Scientist: An arginine sits beside a leucine in a loop of our target, Flowering locus T1 from Mesangiospermae, and a 67-residue helical minibinder is modelled against that loop.

The target sequence is: MSRLDPLIVSGVIGDVLDSFTRSIDFSVVYNNRVQVYNGCGLRPSQIVNQPRVDIGGDDLRTFYTMVMVDPDAPTPSNPNLREYLHWLVTDIPATTGANFGNEIIRYESPRPSLGIHRYIFVLFQQLDREVVNAPDIIDSRQNFNTRDFARFHNLNSPVAAVYFNCNREGGTGGRHL

The starting binder is: SRAEERRENEAVARNILKYYRQKRAQGVSLEDVKEQVREPFRERGLLGRAANREILELILDMLDEDA

Computed backbone of the complex, before any changes:
């Protein structure tokens, strides 16, 4: 990958992930119309409801785990909750999407209070079905470690990732000086 | 083995079927749900793999058994 890779330039590689090779199509679309692409900006009002997720491939017997994390929680200048887990879905068959998986941690819409936060969707291929089980449920969204999670569940390197930027939405009662 | 492959295909079918059973519970007709199941297999060209064909057949059979 080049030094111009958005995941490298944004610091997602480094802060959340090690370098990896994208090996599968992975699409995240909010409100049936807003495609997430690396580095795009979305407002909190655009991301209230969980997005549609579509995973490529052609073999329904291949399963994926997807996580959505914020490494900039509660603020980018002091990210002492890094990483904040927003969504965790396991056992997603190839060719399908998040609705066909097992939702371990339900989608919590981003509501950043200060600064620009990165929100990263990471996709891992599972070695087998049910390798991420309910007894291993995370008790807290705070201080999630994507690398340690992947290592613990034998998920290996990511097969895809995409991120967007989001900050506090302007308007009445919005921005503080 | 073939028996292991069948069990894996049934597990996948049940996993996918969970979503479509919710659609049935919401009042979507059997025929409409079956078409929703078939459409991705056609559109994404999934029927070239024998395992995918068996999984499709299992889903449709399980939907019929539910009815």
């Amino acid at each position: 990958m080049s030094r111009l890779d958005p995941l490298i330039v944004s610091g997602v590689i480094g802060d959340v992930l090690d370098s990896f090779t994208r090996s599968i199509d992975f699409s995240v679309v909010y409100n049936n119309r807003v495609q997430v692409y690396n580095g795009c900006g979305l407002r909190p009002s655009q991301i209230v409801n969980q997005p549609r997720v579509d995973i490529g491939g052609d073999d329904l017997r291949t399963f994926y785990t997807m996580v959505m994390v914020d490494p900039d929680a509660p603020t980018p200048s002091n990210p002492n909750l890094r990483e904040y887990l927003h969504w965790l879905v396991t056992d997603i068959p190839a060719t399908t999407g998040a609705n066909f998986g097992n939702e371990i941690i339900r989608y919590e819409s981003p509501r950043p209070s200060l600064g620009i936060h990165r929100y990263i969707f990471v996709l891992f291929q599972q070695l087998d079905r049910e390798v991420v089980n309910a007894p291993d449920i995370i008790d807290s969204r705070q201080n999630f470690n994507t690398r340690d999670f992947a290592r613990f569940h034998n998920l290996n390197s990511p097969v895809a990732a995409v991120y967007f930027n989001c900050n506090r939405e302007g308007g009445t009662g919005g921005r503080h000086l | 083995s073939r028996a292991e492959e069948r069990r894996e295909n049934e597990a996948v079918a049940r996993n996918i079927l969970k979503y479509y059973r919710q659609k049935r519970a919401q009042g979507v007709s059997l025929e409409d749900v079956k078409e929703q199941v078939r459409e991705p297999f056609r559109e994404r060209g999934l029927l070239g793999r024998a395992a995918n064909r068996e999984i499709l057949e299992l889903i449709l059979d399980m939907l019929d058994e539910d009815a």

How do they meet?

Colleague: Those are the target's Arg61 and Leu60. The binder's first helix runs past them toward target Phe100, while its other helices and their connecting loop face target Asp58, Leu60 and Thr95. Every structure and binding outcome here comes from computation, not experiment. Each trial is compared with the parent sequence, the best design so far.

Scientist: What does the binder mutation V12D do?

Colleague: It is predicted to bind far worse. Val12 rests against target Leu60, Arg61 and Phe63, whereas the aspartate variant cannot be placed reliably. Burying a charge against that largely nonpolar patch is probably costly.

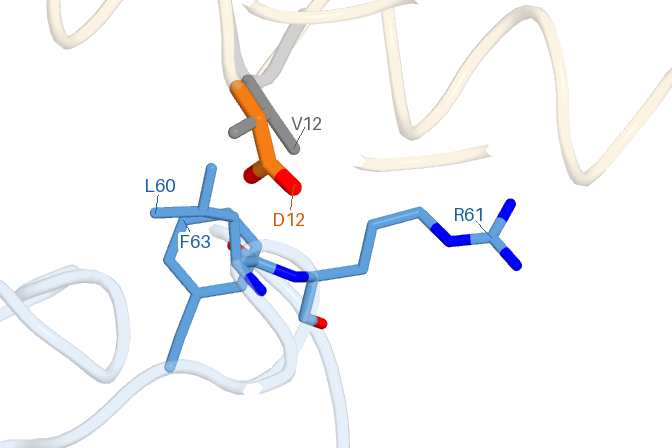
V12D laid onto the earlier pose near target Leu60, Arg61 and Phe63, with the old side chain gray, the new one orange and target residues blue. Only one of the repeated predictions is pictured each time, with dashes for its possible hydrogen bonds; the text goes by what most predictions agree on, which may be fewer bonds.

Scientist: And L46A, in the binder's loop?

Colleague: That ranks lower. Leu46 lies against target Asp58 and Thr95, while alanine keeps no consistent contact, presumably because it is too short.

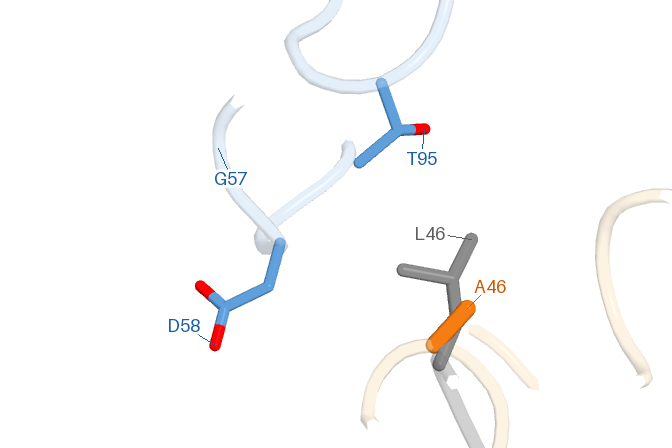
L46A with target Gly57, Asp58 and Thr95.

Scientist: What about N9D/N52G?

Colleague: The modelled interface deteriorates sharply. Asp9 turns a hydrogen bond with target Arg61 into a salt bridge, but Gly52 loses the asparagine's hydrogen bonds to the target backbone at Asp58 and Leu60. The binder shifts, and its Tyr19 leaves target Asn99 and Phe100. Losing those backbone bonds is a plausible cause, though the two mutations aren't separated.

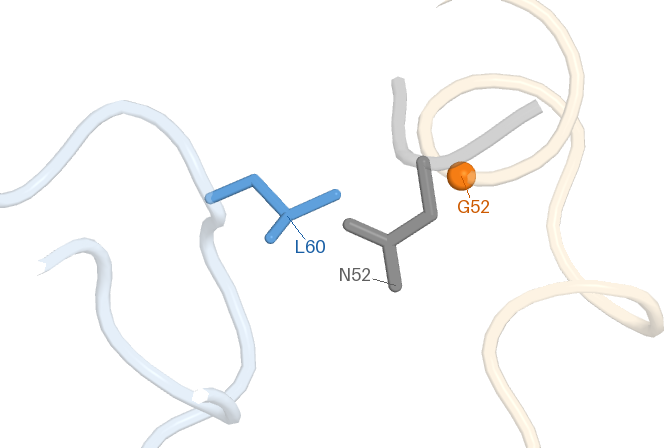
N52G beside target Leu60, with the old binder laid onto the new pose.

Scientist: How does A51D fare, in the third helix?

Colleague: It is expected to enhance affinity, and it enters the parent sequence. Alanine already touches target Arg61; aspartate keeps that contact and adds a salt bridge, a likely source of the gain. Binder Glu8 also settles against that arginine.

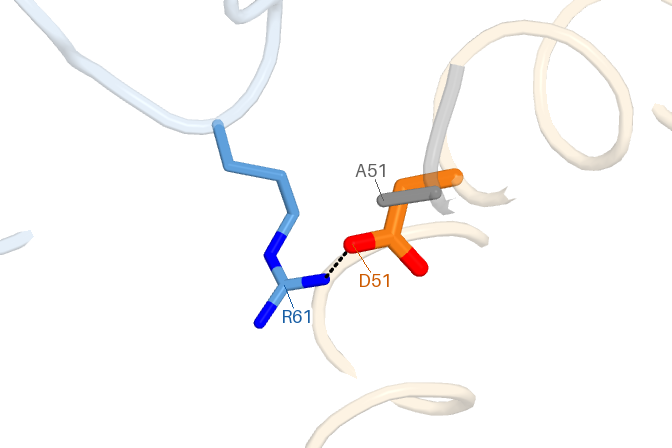
A51D beside target Arg61.

Scientist: What happens with E5R, in the first helix?

Colleague: It ranks about level, so it isn't kept. Glu5 only grazes target Arg61, and arginine brings a like charge close. Meanwhile binder Glu8 switches its salt bridge from target Arg129 to Arg61, perhaps offsetting the repulsion.

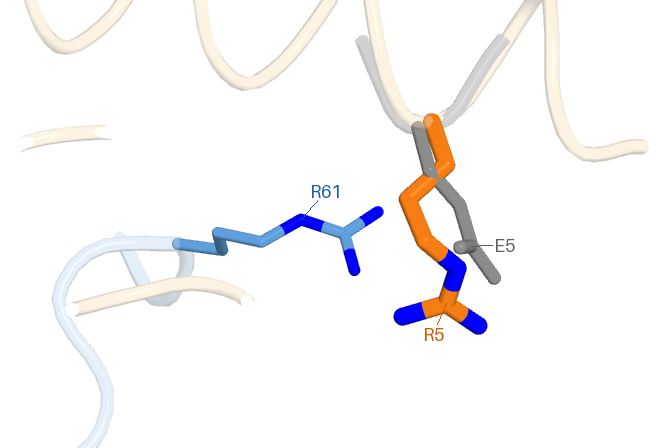
E5R near target Arg61.

Scientist: And E8W/D51S?

Colleague: This pair is predicted to bind far better, and both mutations are carried forward. Glu8 pairs with target Arg129 but sits near the negative Asp128. Tryptophan spreads across target Arg61, Phe63, Arg129, Glu130 and Val131, and hydrogen-bonds to Arg61's backbone. Ser51 still touches that arginine but gives up the salt bridge. The broad ring plausibly outweighs that loss, although this trial alone can't assign credit.

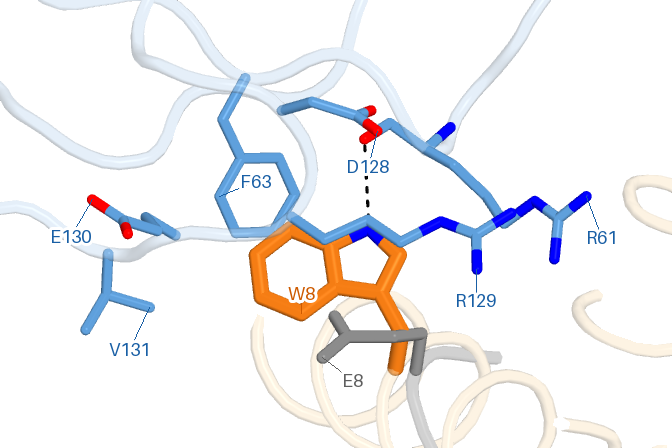
E8W among target Arg61, Phe63, Asp128, Arg129, Glu130 and Val131.

Scientist: What does F41R do in the second helix?

Colleague: It is expected to hurt. Phe41 covers target Leu60, while arginine instead hydrogen-bonds to the target backbone at Thr95. Binder Ile16 also loses Leu60, though binder Leu56 gains it. The new polar bond apparently doesn't repay the lost nonpolar cover.

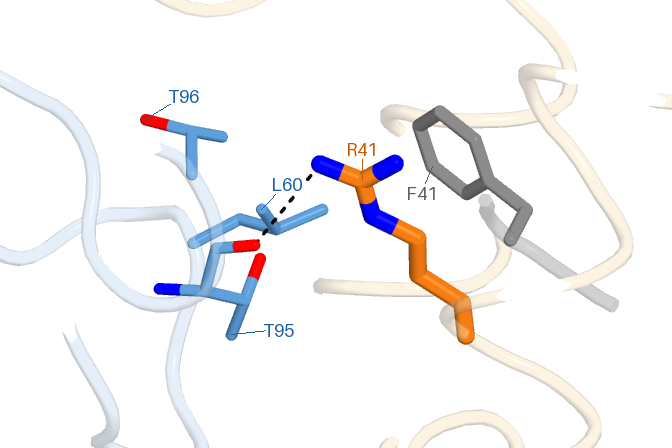
F41R with target Leu60, Thr95 and Thr96.

Scientist: What about W8E on its own?

Colleague: The variant ranks lower, so Trp8 stays. Glutamate forms a salt bridge with target Arg61 but loses the ring's broad packing and backbone hydrogen bond. This isolates position 8: in this background, the predictions prefer tryptophan.

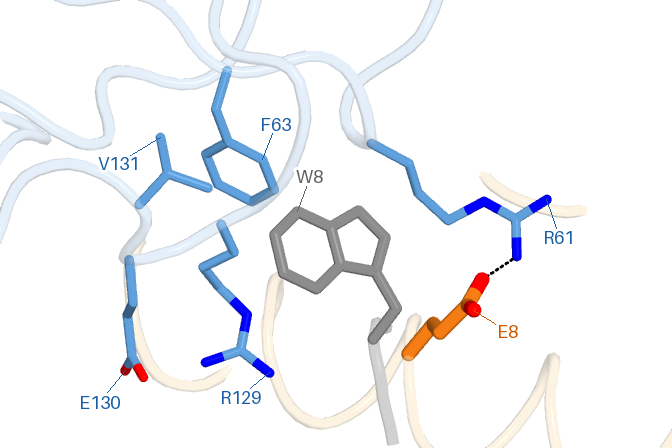
W8E with target Arg61, Phe63, Arg129, Glu130 and Val131.

Scientist: How does E5R/V12T come out?

Colleague: It is expected to reduce affinity greatly. Glu5 now has salt bridges with target Arg61 and Arg129, and arginine replaces them with a like charge against Arg61. Thr12 keeps valine's contacts with target Leu60, Phe63 and Pro93 but loses Arg61, as does binder Asn9. Repulsion and a hydroxyl in a nonpolar patch could both contribute.

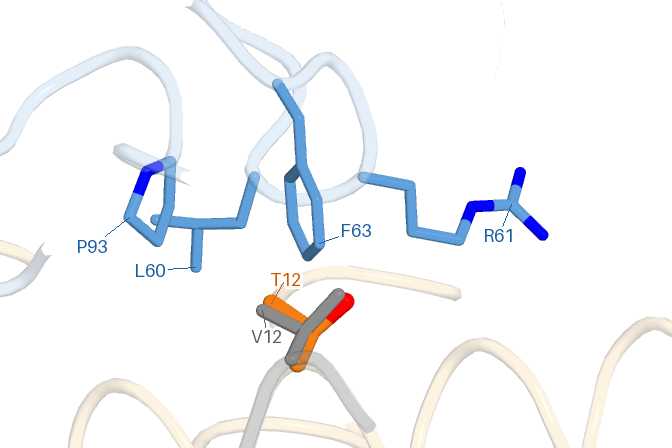
V12T among target Leu60, Arg61, Phe63 and Pro93.

Scientist: And A11Y/N15Q, along the first helix?

Colleague: The modelled interface improves, and this becomes the parent sequence. Ala11 has no lasting contact, whereas tyrosine reaches target Phe63 and Val131. Gln15 keeps asparagine's hydrogen bond to the target's Asp91 backbone, adds bonds to its Phe100 backbone and Asn102, and lies against its Phe63 and Pro93. Binder Lys18 also bonds to Asn102. Longer reach may help at both positions, but their shares are unknown.

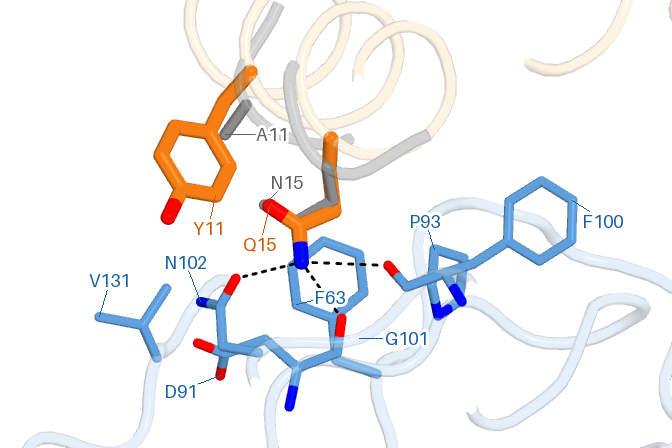
N15Q and A11Y with target Phe63, Asp91, Pro93, Phe100, Gly101, Asn102 and Val131.

Scientist: What comes of R44V/N52I?

Colleague: It ranks far lower. Val44 loses the arginine's packing and backbone hydrogen bond at target Thr95. Ile52 still touches target Leu60, but its side chain cannot bond to the backbone there or at Asp58. Nonpolar contact seems a poor substitute for these polar anchors.

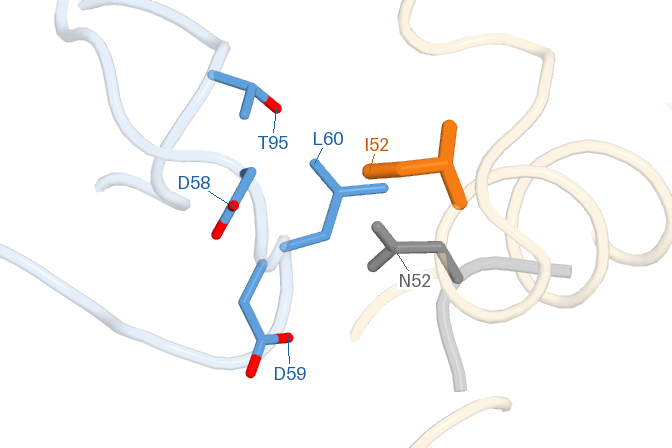
N52I with target Asp58, Asp59, Leu60 and Thr95.

Scientist: And Q15Y/R49H?

Colleague: That is predicted to bind much worse. Tyr15 still meets target Phe63 and Pro93 and bonds to the backbone at Asp91 and Asn102, but no longer at Phe100. In the binder's loop, His49 loses the arginine's salt bridges with target Asp58 and Asp59, as suits a mostly neutral side chain. Binder Trp8 also loses its backbone bond. Either mutation could be responsible.

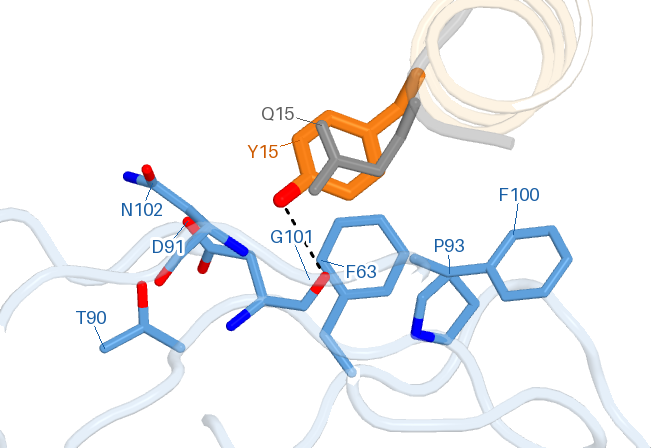
Q15Y with target Phe63, Thr90, Asp91, Pro93, Phe100, Gly101 and Asn102.

Scientist: What does S51A change?

Colleague: Predicted binding is essentially unchanged, and Ser51 stays. Both side chains rest on target Arg61, suggesting the hydroxyl adds little.

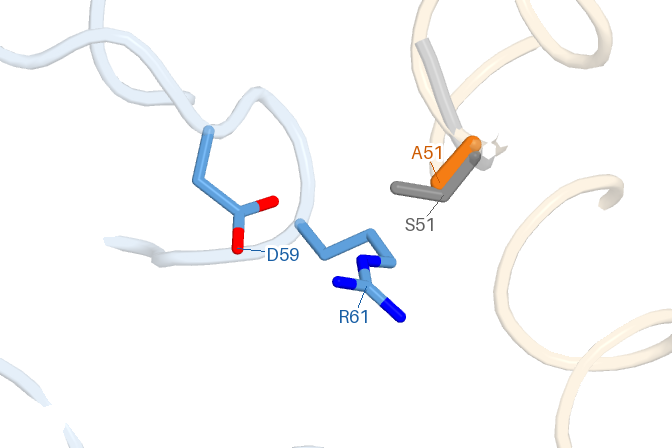
S51A near target Asp59 and Arg61.

Scientist: How about W8E/Y11A?

Colleague: It ranks about the same and isn't adopted. Glu8 trades the ring's broad contacts for packing and a salt bridge at target Arg61, while Ala11 loses target Phe63 and Val131. Binder Gln15 gains a hydrogen bond to target Arg129, and binder Arg44 a salt bridge with target Asp54. Those may compensate, but the contacts don't really explain why losing both rings is tolerated.

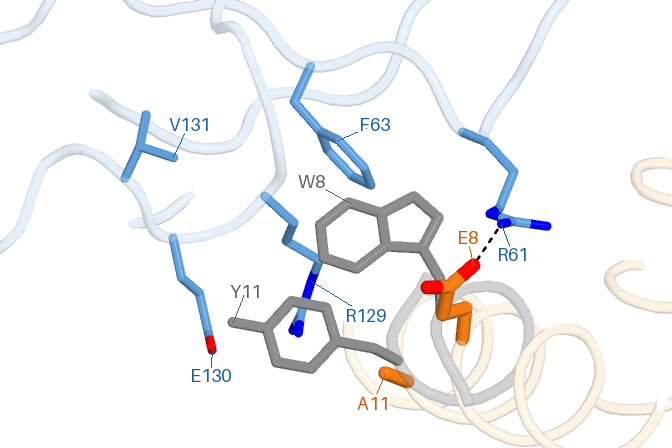
W8E and Y11A with target Arg61, Phe63, Arg129, Glu130 and Val131.

Scientist: And W8E/S51A?

Colleague: Here the modelled interface deteriorates greatly. Glu8 loses the tryptophan's hold on target Arg61, Phe63 and Val131, and pairs with Arg129 close to the negative Asp128. Ala51 still touches target Arg61. Since S51A alone is neutral, W8E is the likelier cause, though the two may interact.

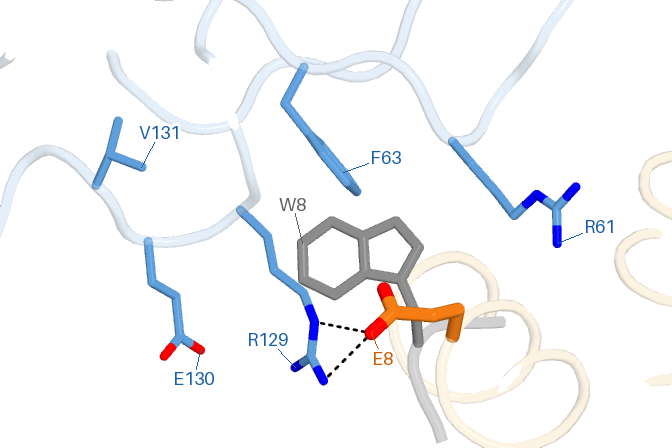
W8E among target Arg61, Phe63, Arg129, Glu130 and Val131.

Scientist: What does L46S do?

Colleague: It is expected to reduce affinity. Like alanine, serine fails to maintain the leucine's contacts with target Asp58 and Thr95, so this loop position appears to need bulk.

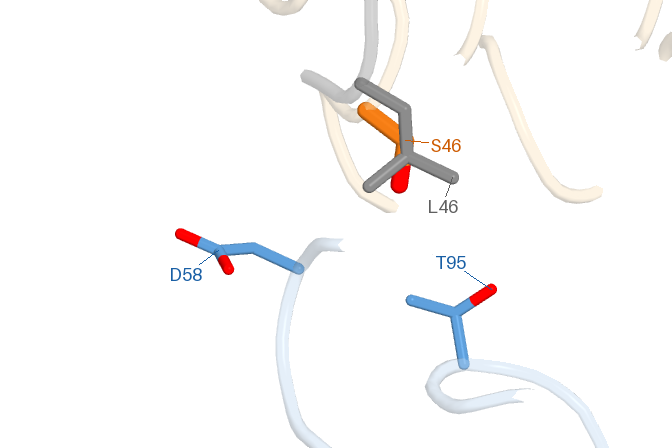
L46S near target Asp58 and Thr95.

Scientist: And R44H/N52V?

Colleague: The pair is expected to hurt badly. His44 loses the arginine's hold on target Thr95, and Val52 merely brushes target Asp58 and Leu60, without asparagine's hydrogen bonds. Binder Arg49 also lets go of target Asp59. Backbone bonds again look important, but positions 44 and 52 never change alone.

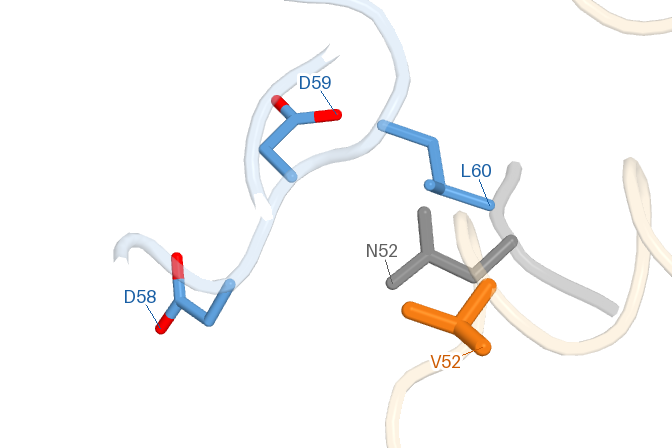
N52V with target Asp58, Asp59 and Leu60.

Scientist: Which design ranks highest overall?

Colleague: The one carrying E8W/A11Y/N15Q/A51S relative to the start. It is predicted to bind far better than the starting binder, with a confidently modelled interface.

Its sequence is: SRAEERRWNEYVARQILKYYRQKRAQGVSLEDVKEQVREPFRERGLLGRASNREILELILDMLDEDA

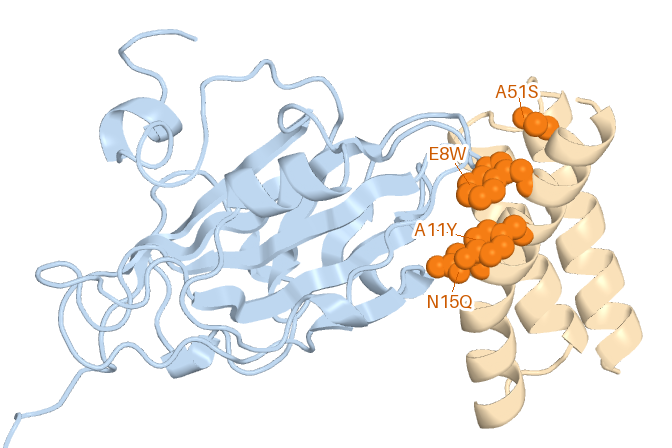
The final complex, with the target pale blue, the binder pale orange and side chains that differ from the start as orange spheres.

Scientist: So what does this target want from a binder?

Colleague: The predictions favor nonpolar cover for target Leu60, supplied by binder Val12, Ile16, Phe41 and Ile55, and a bulky binder Leu46 against target Asp58 and Thr95. Along the first helix, they favor Trp8 across target Arg61 and Phe63, and Tyr11 together with Gln15, pairing an aromatic ring with a long hydrogen-bonding amide. Binder Tyr19 and Tyr20 cover target Phe100, though neither is varied.

They also favor keeping binder Arg44 and Asn52 bonded to the target backbone, and Arg49 facing the target's Asp58 and Asp59, although that evidence comes from paired mutations. Binder position 51 accepts serine or alanine, and aspartate ranks above alanine in the starting background.

The changes to avoid in the binder are aspartate at 12, arginine at 41, small residues at 46 and combinations that strip away the backbone bonds. Glutamate at 8 usually ranks below tryptophan, with the variant that also carries Y11A as the exception.